# A nanobody against a Rhodovibrio FabA-like domain

## The starting design and how it sits

The starting design is a nanobody (VHH) directed at a FabA-like domain-containing protein from Rhodovibrio. The target sequence may be a single domain of that protein.

Starting design: DVQLVESGGGVVQPGGSLRLSCVASGYSVSSLRMGWYRQAPGKEREKVAHIGYSGRTTYADSAKGRFTISRDESKNTVYLQMNSLRPEDTAAYYCRANNIFLNRVYWGQGTLVTVSS

Target: MSEPALTTQLRVDPDDPCLTGHFPDRPVVPAAAILDRLAAWLETATAVEVTGVDRARIKLALLPQVTWQVHAGPHDQGRIKVTCTQDDRTALNATFTVAARDQR

Predicted structure:
């Protein structure tokens, strides 16, 4: 399914299990949890399987209850670029490698 | 390197249940994006369920309300509990692990599920 724009929001509740051990005094969402949530969203919103991350640049820490706006670009030769913003500031740029539905 | 071994497939009547197991070695299941996929004869492989690093789960529409993915870190195993099975669930079921930082995907050999009266 194609859509005119592919967007969503990302927010992590303060009691989310991904925060366990990430840092008792100052919870920060781990990079792996951010990327997993973005990858799962892409797989739900499109007919692709995410296979990896070519490039990720995280410019802001994601704190609990902070909302990022998420925008995914088009599928381009096995890649999809995702940008996250916080109050119009770039928070994350990532390029996911993807495959169409597998044939095995 | 990661190896995945599925088990628990079999033949079951419509309305029945099965639990699939995927035992991983080489890496902790909590450090991988884990999922179950299936492929019926003549069809493309499709995602059924996903469990992420933090334990967050997602499901294909065809599986919601009937299937549950879970993991047991102490046994390094991911499960798919399948209830209210239908003939259209007949397929080979595959465990998939993904380390997105290494750009690596691993597949098990598959376990066959047949739903027929």
């Amino acid at each position: 399914m194609s859509e005119p724009a592919l967007t969503t929001q990302l927010r992590v509740d303060p009691d989310d299990p991904c925060l366990t051990g990430h840092f008792p005094d100052r919870p920060v969402v781990p990079a792996a949890a951010i990327l997993d949530r973005l990858a799962a969203w892409l797989e739900t919103a499109t007919a692709v399987e995410v296979t990896g991350v070519d490039r990720a640049r995280i410019k802001l820490a994601l704190l609990p209850q902070v909302t990022w706006q998420v925008h995914a670009g088009p599928h381009d030769q096995g890649r999809i670029k995702v940008t996250c913003t916080q109050d119009d500031r770039t928070a994350l740029n990532a390029t996911f490698t993807v495959a169409a539905r597998d044939q095995r | 390197d990661v190896q995945l071994v599925e088990s628990g497939g079999g033949v079951v009547q419509p309305g029945g249940s099965l639990r699939l197991s995927c035992v991983a070695s080489g890496y902790s299941v909590s450090s991988l994006r884990m999922g179950w996929y299936r492929q019926a004869p003549g069809k493309e492989r499709e995602k059924v369920a996903h469990i992420g690093y933090s334990g967050r789960t997602t499901y294909a529409d065809s599986a919601k309300g009937r299937f549950t993915i879970s993991r047991d870190e102490s046994k390094n195993t991911v499960y798919l509990q399948m209830n209210s099975l239908r003939p259209e669930d007949t397929a080979a079921y595959y465990c998939r692990a993904n380390n997105i930082f290494l750009n690596r995907v691993y597949w098990g050999q598959g376990t066959l599920v047949t739903v027929s009266s």

All structures and binding outcomes here come from calculation, and none from experiment. Residues are numbered sequentially along each chain, without an antibody numbering scheme.

The nanobody lies across a target helix and a neighboring strand. On the helix side, its CDR1 residue Arg33 forms salt bridges with target Asp36 and Glu43, and its framework Lys47 also pairs with Glu43. In CDR2, His50 hydrogen bonds to target Asp36, Tyr53 rests against target Ala32 and Asp36, and Ser54 meets target Cys18.

CDR3 spans helix and strand. Its Ile100 and Phe101 both lie against target Leu35, and Ile100 makes a main-chain hydrogen bond with target Val53. Binder Arg96, Asn98 and Asn103 hydrogen bond to the strand backbone at Val50, Thr51 and Val53, respectively.

Each variant is built on, and compared with, the best design so far, called the template.

## The helix face and the CDR3 loop

The variant combining R33Y, F101M and V105L is predicted to bind much more weakly than the starting design, which remains the template. It has no reliable pose, so only the original contacts can be examined. Tyrosine cannot supply the charge that Arg33 offers target Asp36 and Glu43, methionine replaces the ring lying on target Ala32 and Leu35, and leucine adds bulk beside target Thr51. Any of these could contribute.

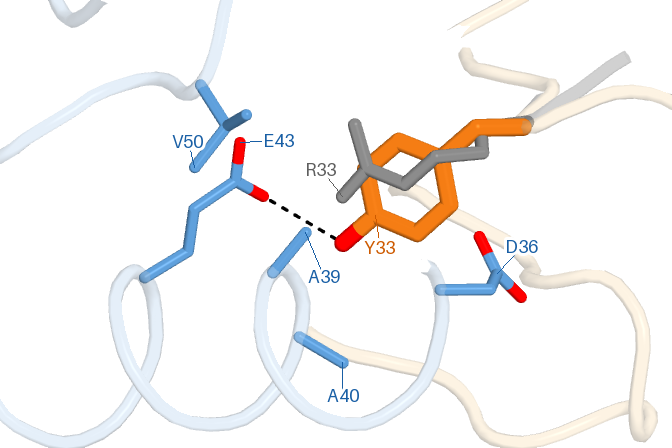
R33Y beside target Asp36, Ala40 and Glu43, with the old side chain in gray, the new one in orange and target residues in blue. In every panel, a dashed line is a polar contact in that particular model; a bond that most other predictions lack is treated as absent in the text.

T58E, in CDR2, is favored by the calculation. Thr58 has no consistent contact with the target, whereas the longer glutamate just reaches target Ala40 and Thr44 on the helix. Extending a polar group toward Thr44 may help, although such light contact explains the gain only in part. Glu58 becomes part of the template.

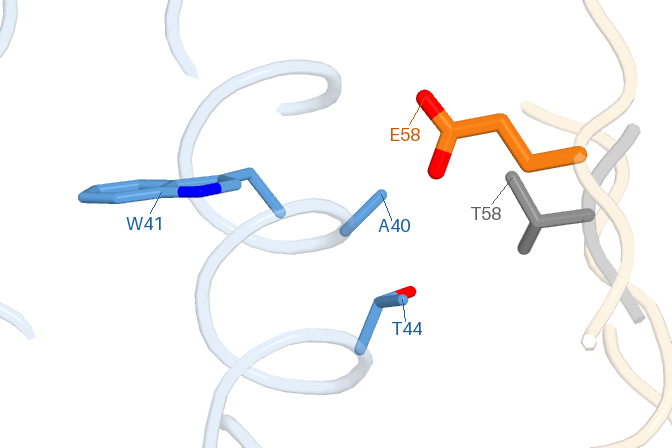
T58E with target Ala40, Trp41 and Thr44.

F101Y is computed to be unfavorable and is not kept. The tyrosine ring lies on target Ala32 and Leu35 as phenylalanine does, but the adjacent binder residue, Ile100, loses its contacts with target Val50 and Phe96. Accommodating a hydroxyl on this nonpolar surface may shift the loop, so that the cost appears at a neighboring position.

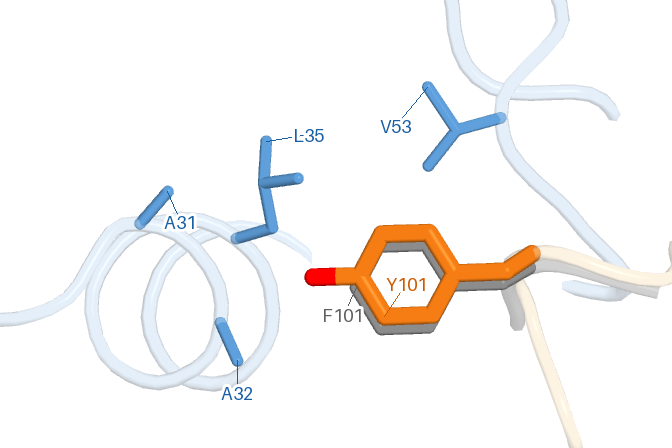
F101Y with target Ala31, Ala32, Leu35 and Val53.

I100W is strongly disfavored by the calculation, and the template keeps isoleucine. Ile100 fits among target Val50, Gly52, Val53 and Phe96 while its backbone bonds to that of Val53. With tryptophan, the nanobody cannot be placed with confidence. The indole is probably too large to occupy this space while leaving the two backbones close enough to pair.

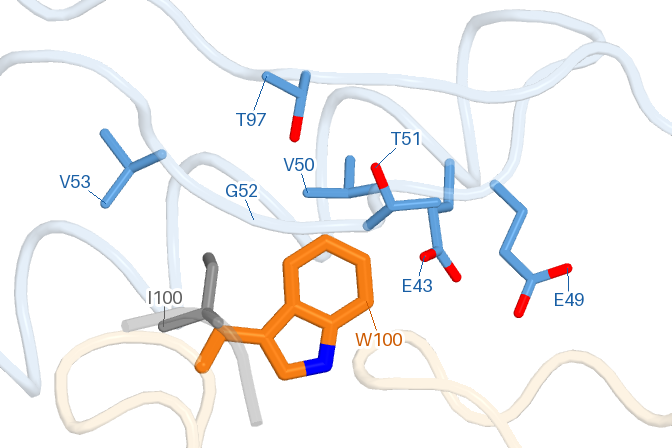
I100W beside the target strand from Glu49 to Val53, with Glu43 and Thr97.

With F101V, the nanobody is predicted to bind much more weakly, so Phe101 stays. The phenyl ring covers target Ala32 and Leu35, and the valine variant yields no dependable complex. Nonpolar character alone is evidently insufficient here. Valine has less reach, and its branching next to the backbone may also suit the loop poorly.

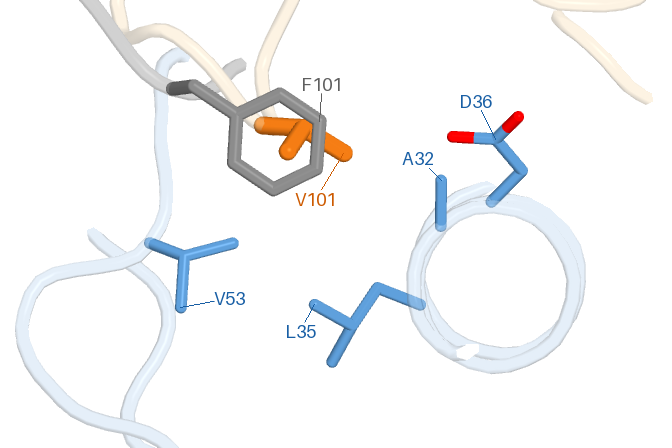
F101V with target Ala32, Leu35, Asp36 and Val53.

Together, R33N, H50R and R96A are computed to be highly unfavorable, and none is carried forward. In the template, binder Arg33 pairs with target Asp36 and Glu43, His50 hydrogen bonds to Asp36, and Arg96 engages Glu43 and the backbone of target Val50. The variant has no well-defined binding mode. An arginine at position 50 apparently cannot make up for disturbing this polar network, although the individual effects cannot be separated.

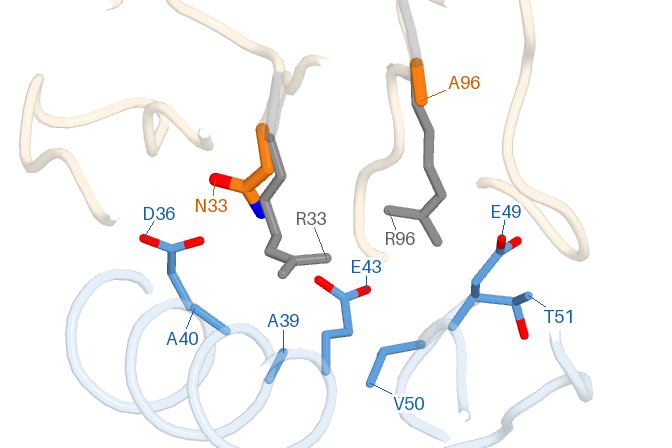
R33N and R96A, laid onto the template's pose, near target Asp36, Glu43, Glu49 and Val50.

## CDR2 and the strand edge

The variant carrying S54G, I100L and N103G is predicted to bind more tightly and becomes the template. Leu100 preserves the main-chain hydrogen bond to target Val53 and the packing against target Gly52 and Val53, but leans on target Leu35 in place of Val50 and Phe96.

Both new glycines reduce contact. Binder Gly54 only grazes target Pro17 and Cys18, and binder Gly103 gives up the asparagine's hydrogen bond to the Val53 backbone. Elsewhere, target Glu49 gains contact with binder Arg96 and loses a salt bridge to binder Arg45. A better fit of leucine or greater backbone freedom at the glycines could account for the gain, but no single mutation can be credited.

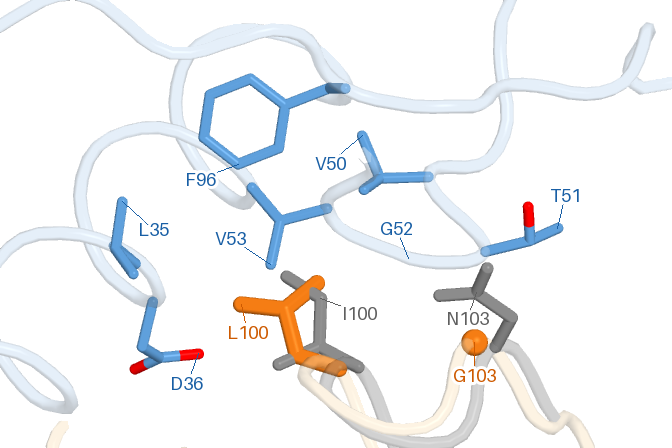
I100L and N103G with target Leu35, Phe96 and the strand from Val50 to Val53.

Y53R is heavily disfavored by the calculation and is dropped. Binder Tyr53 lies over target Pro30, Ala32, Ala33 and Asp36, and its backbone hydrogen bonds to Asp36. The arginine variant gives no trustworthy pose. Despite the nearby aspartate, this patch consists mostly of small nonpolar residues, which probably offer little compensation for stripping water from a charged group.

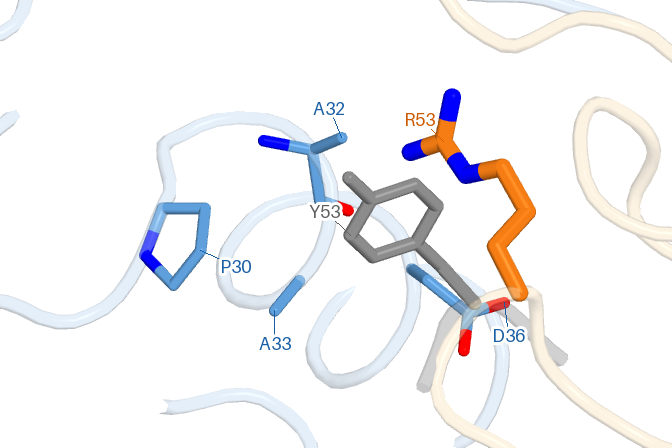
Y53R, laid onto the template's pose, with target Pro30, Ala32, Ala33 and Asp36.

G52A in the binder is predicted to weaken binding, so glycine is retained. Either residue makes only marginal contact with target Asp36, but with alanine the hydrogen bond from binder His50 to Asp36 disappears. The added methyl group may nudge CDR2 out of position without providing useful packing of its own.

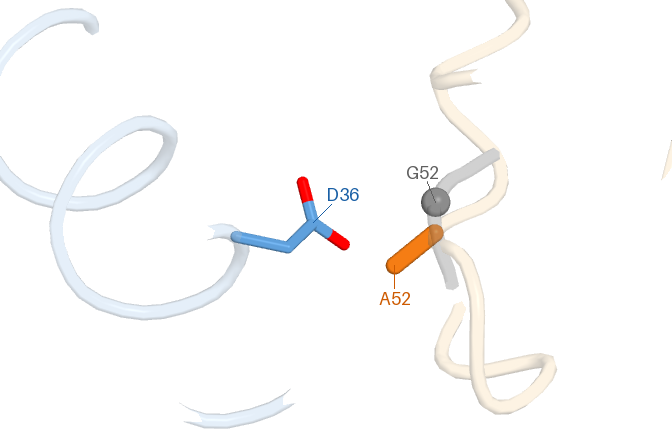
G52A in the binder, beside target Asp36.

The calculation strongly disfavors the combination of R33D, G52S and F101H, leaving the template unchanged. No convincing complex emerges. Aspartate at position 33 would face target Asp36 and Glu43, turning attraction into likely repulsion. Serine also adds a side chain close to Asp36, and histidine brings a more polar ring to target Ala32, Leu35 and Val53. The share of each is unknown.

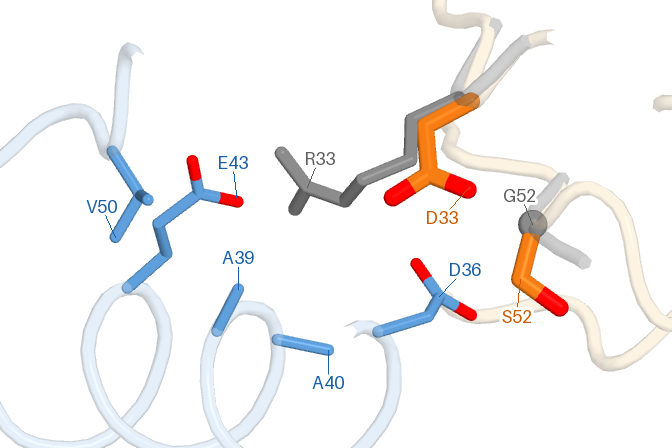
R33D and G52S, laid onto the template's pose, near target Asp36, Ala39, Ala40 and Glu43.

L100V is computed to be very unfavorable, and leucine stays. Leu100 reaches target Leu35 while lying along target Gly52 and Val53, whereas the valine variant cannot be positioned reliably. Since isoleucine is tolerated, branching near the backbone is unlikely to be the problem. Valine is more probably too short, which together with the tryptophan result suggests a narrow size range.

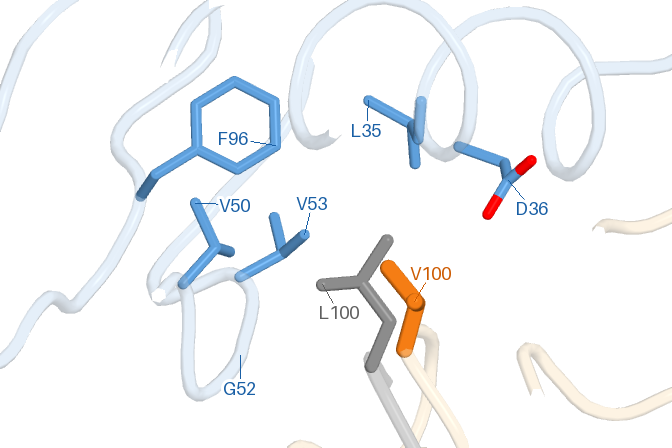
L100V with target Leu35, Val50, Gly52, Val53 and Phe96.

A variant with R33L, G52F and E58L is predicted to bind far more weakly and is set aside. Its placement on the target is uncertain. The mutations remove the charge that pairs with target Asp36 and Glu43, put a large ring where even alanine is disfavored, and replace the glutamate near target Thr44. Adding nonpolar bulk against this partly charged helix face seems a poor match, whichever change matters most.

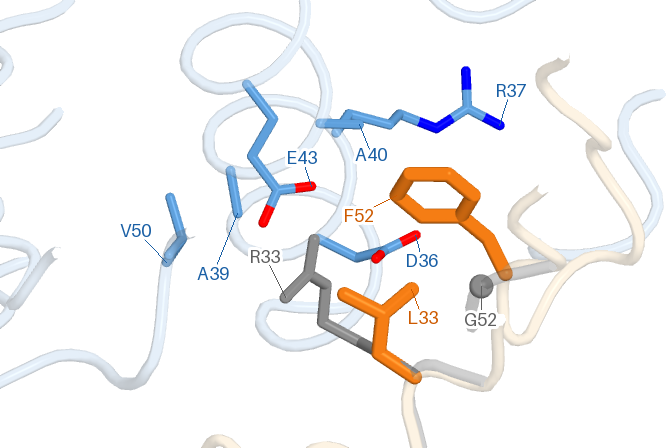
R33L and G52F, laid onto the template's pose, near target Asp36, Arg37, Ala40 and Glu43.

G103Y is disfavored by the calculation, and Gly103 is kept. Glycine only brushes target Thr51 and Gly52. Tyrosine lies against target Gly52, Val53, Asp54 and Thr97, and hydrogen bonds to Asp54 and the Val53 backbone. However, binder Leu100 loses its packing against Val53, and binder Phe101 loses target Ala32. The new contacts at the edge appear to come at the expense of more valuable ones in the center.

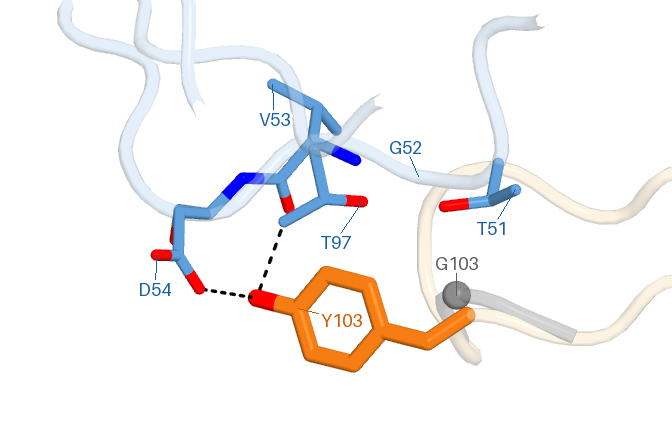
G103Y with target Thr51, Gly52, Val53, Asp54 and Thr97.

## The acidic side of the helix

R33A alone is predicted to make binding much weaker and is not adopted. Alanine can neither reach along target Asp36 nor form the salt bridges to Asp36 and Glu43, and the variant has no reliable pose. This isolates the importance of Arg33. Its loss could be enough to explain the earlier combinations that replace it, though their other mutations may also do harm.

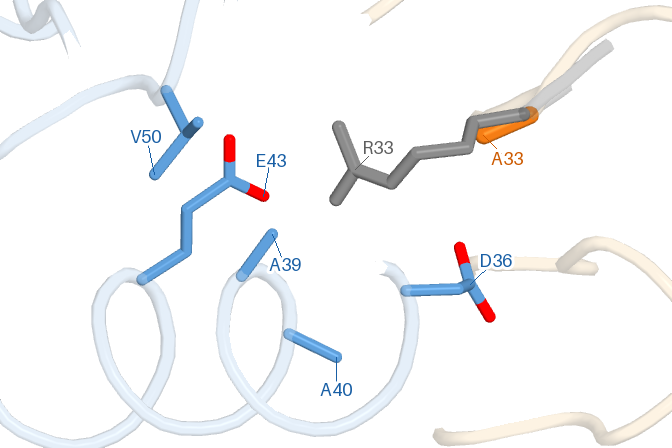
R33A with target Asp36, Ala39, Ala40, Glu43 and Val50.

R33F is also computed to be highly unfavorable, so the template keeps Arg33. Phenylalanine supplies bulk that alanine lacks, yet the complex is again poorly defined. The likely requirement is a positive charge on a side chain long enough to reach the carboxylates of target Asp36 and Glu43.

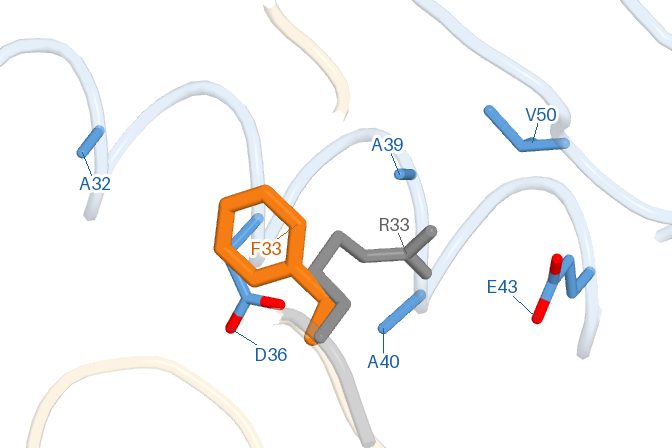
R33F with target Ala32, Asp36, Ala39, Ala40 and Glu43.

## The nonpolar patch and its surroundings

The F101D variant is predicted to bind more weakly and is not retained. Phe101 covers target Ala32, Leu35 and Val53, while aspartate only skims Val53, as might be expected of a short, charged group on a nonpolar surface. Binder Arg45 also comes up against the like-charged target Arg104. The penalty is smaller than for valine, a difference the contacts do not explain.

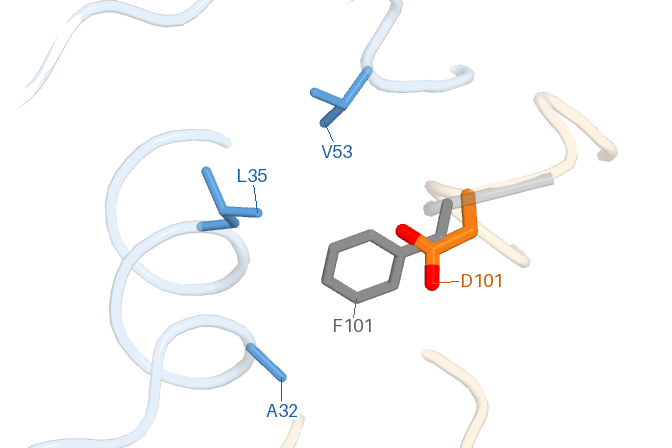
F101D with target Ala32, Leu35 and Val53.

Y53L is computed to be favorable and enters the template. Leucine stays against target Ala32 and Asp36, but lacks the tyrosine's contacts with target Pro30 and Ala33 and its backbone hydrogen bond to Asp36. The contacts alone therefore do not account for the gain. A compact nonpolar side chain may simply settle more easily here, which would also fit the result with arginine.

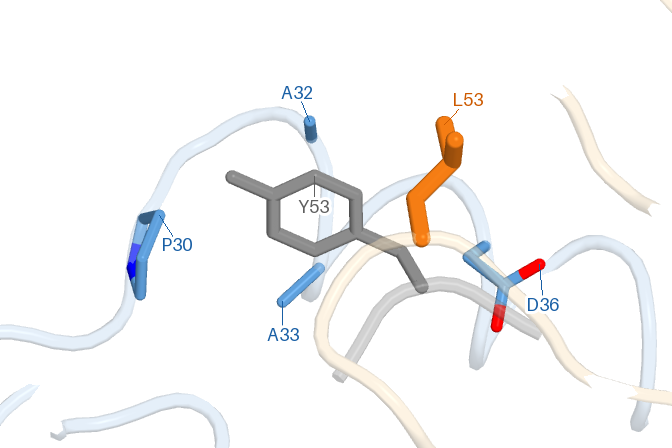
Y53L with target Pro30, Ala32, Ala33 and Asp36.

L102R leaves predicted binding essentially unchanged, and the template keeps leucine. Neither side chain makes lasting contact with the target. Although it directly follows Leu100 and Phe101 in CDR3, position 102 probably faces solvent, where a charge is easily accommodated.

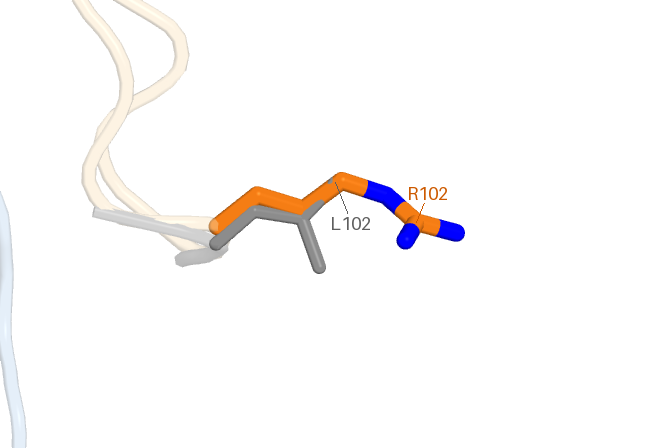
L102R, with no target residue close enough to be drawn.

## The resulting interface

The best design overall carries Y53L, S54G, T58E, I100L and N103G, and is predicted to bind much more tightly than the starting design.

Final design: DVQLVESGGGVVQPGGSLRLSCVASGYSVSSLRMGWYRQAPGKEREKVAHIGLGGRTEYADSAKGRFTISRDESKNTVYLQMNSLRPEDTAAYYCRANNLFLGRVYWGQGTLVTVSS

Its interface is modelled with moderate confidence. Binder Arg33, Leu100 and Phe101 keep their contacts, while Glu58 now hydrogen bonds to target Thr44, Gly54 makes a main-chain hydrogen bond with target Cys18, and Arg96 forms a salt bridge with target Glu49. Like charges remain close where binder Arg56 meets target Arg37 and binder Glu44 approaches target Asp102. No variant tests either pairing.

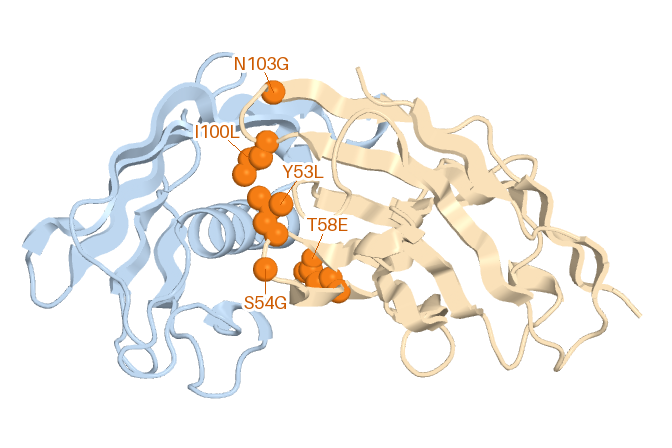
The whole final complex, with the target in pale blue, the binder in pale orange and the side chains that differ from the start as orange spheres.

## What this target wants from a binder

The predictions favor a binder that pairs with the acidic side of the helix and covers the nonpolar surface between helix and strand. That means arginine at binder position 33, facing target Asp36 and Glu43. Position 100 calls for a medium-sized aliphatic residue, leucine or isoleucine, with its backbone bonded to target Val53. At 101, phenylalanine over target Ala32 and Leu35 is preferred to every replacement tried.

Around this core, the calculations favor leucine at binder position 53, glutamate at 58 and glycine at 52. Glycines at 54 and 103 belong to a favorable combination with Leu100, and position 102 accepts either leucine or arginine.

The predictions argue against removing the charge at binder position 33, going as small as valine or as large as tryptophan at 100, shrinking or adding polarity to 101, and placing arginine at 53. They also disfavor alanine at 52 and tyrosine at 103, where the added side chain comes with lost contacts at neighboring residues.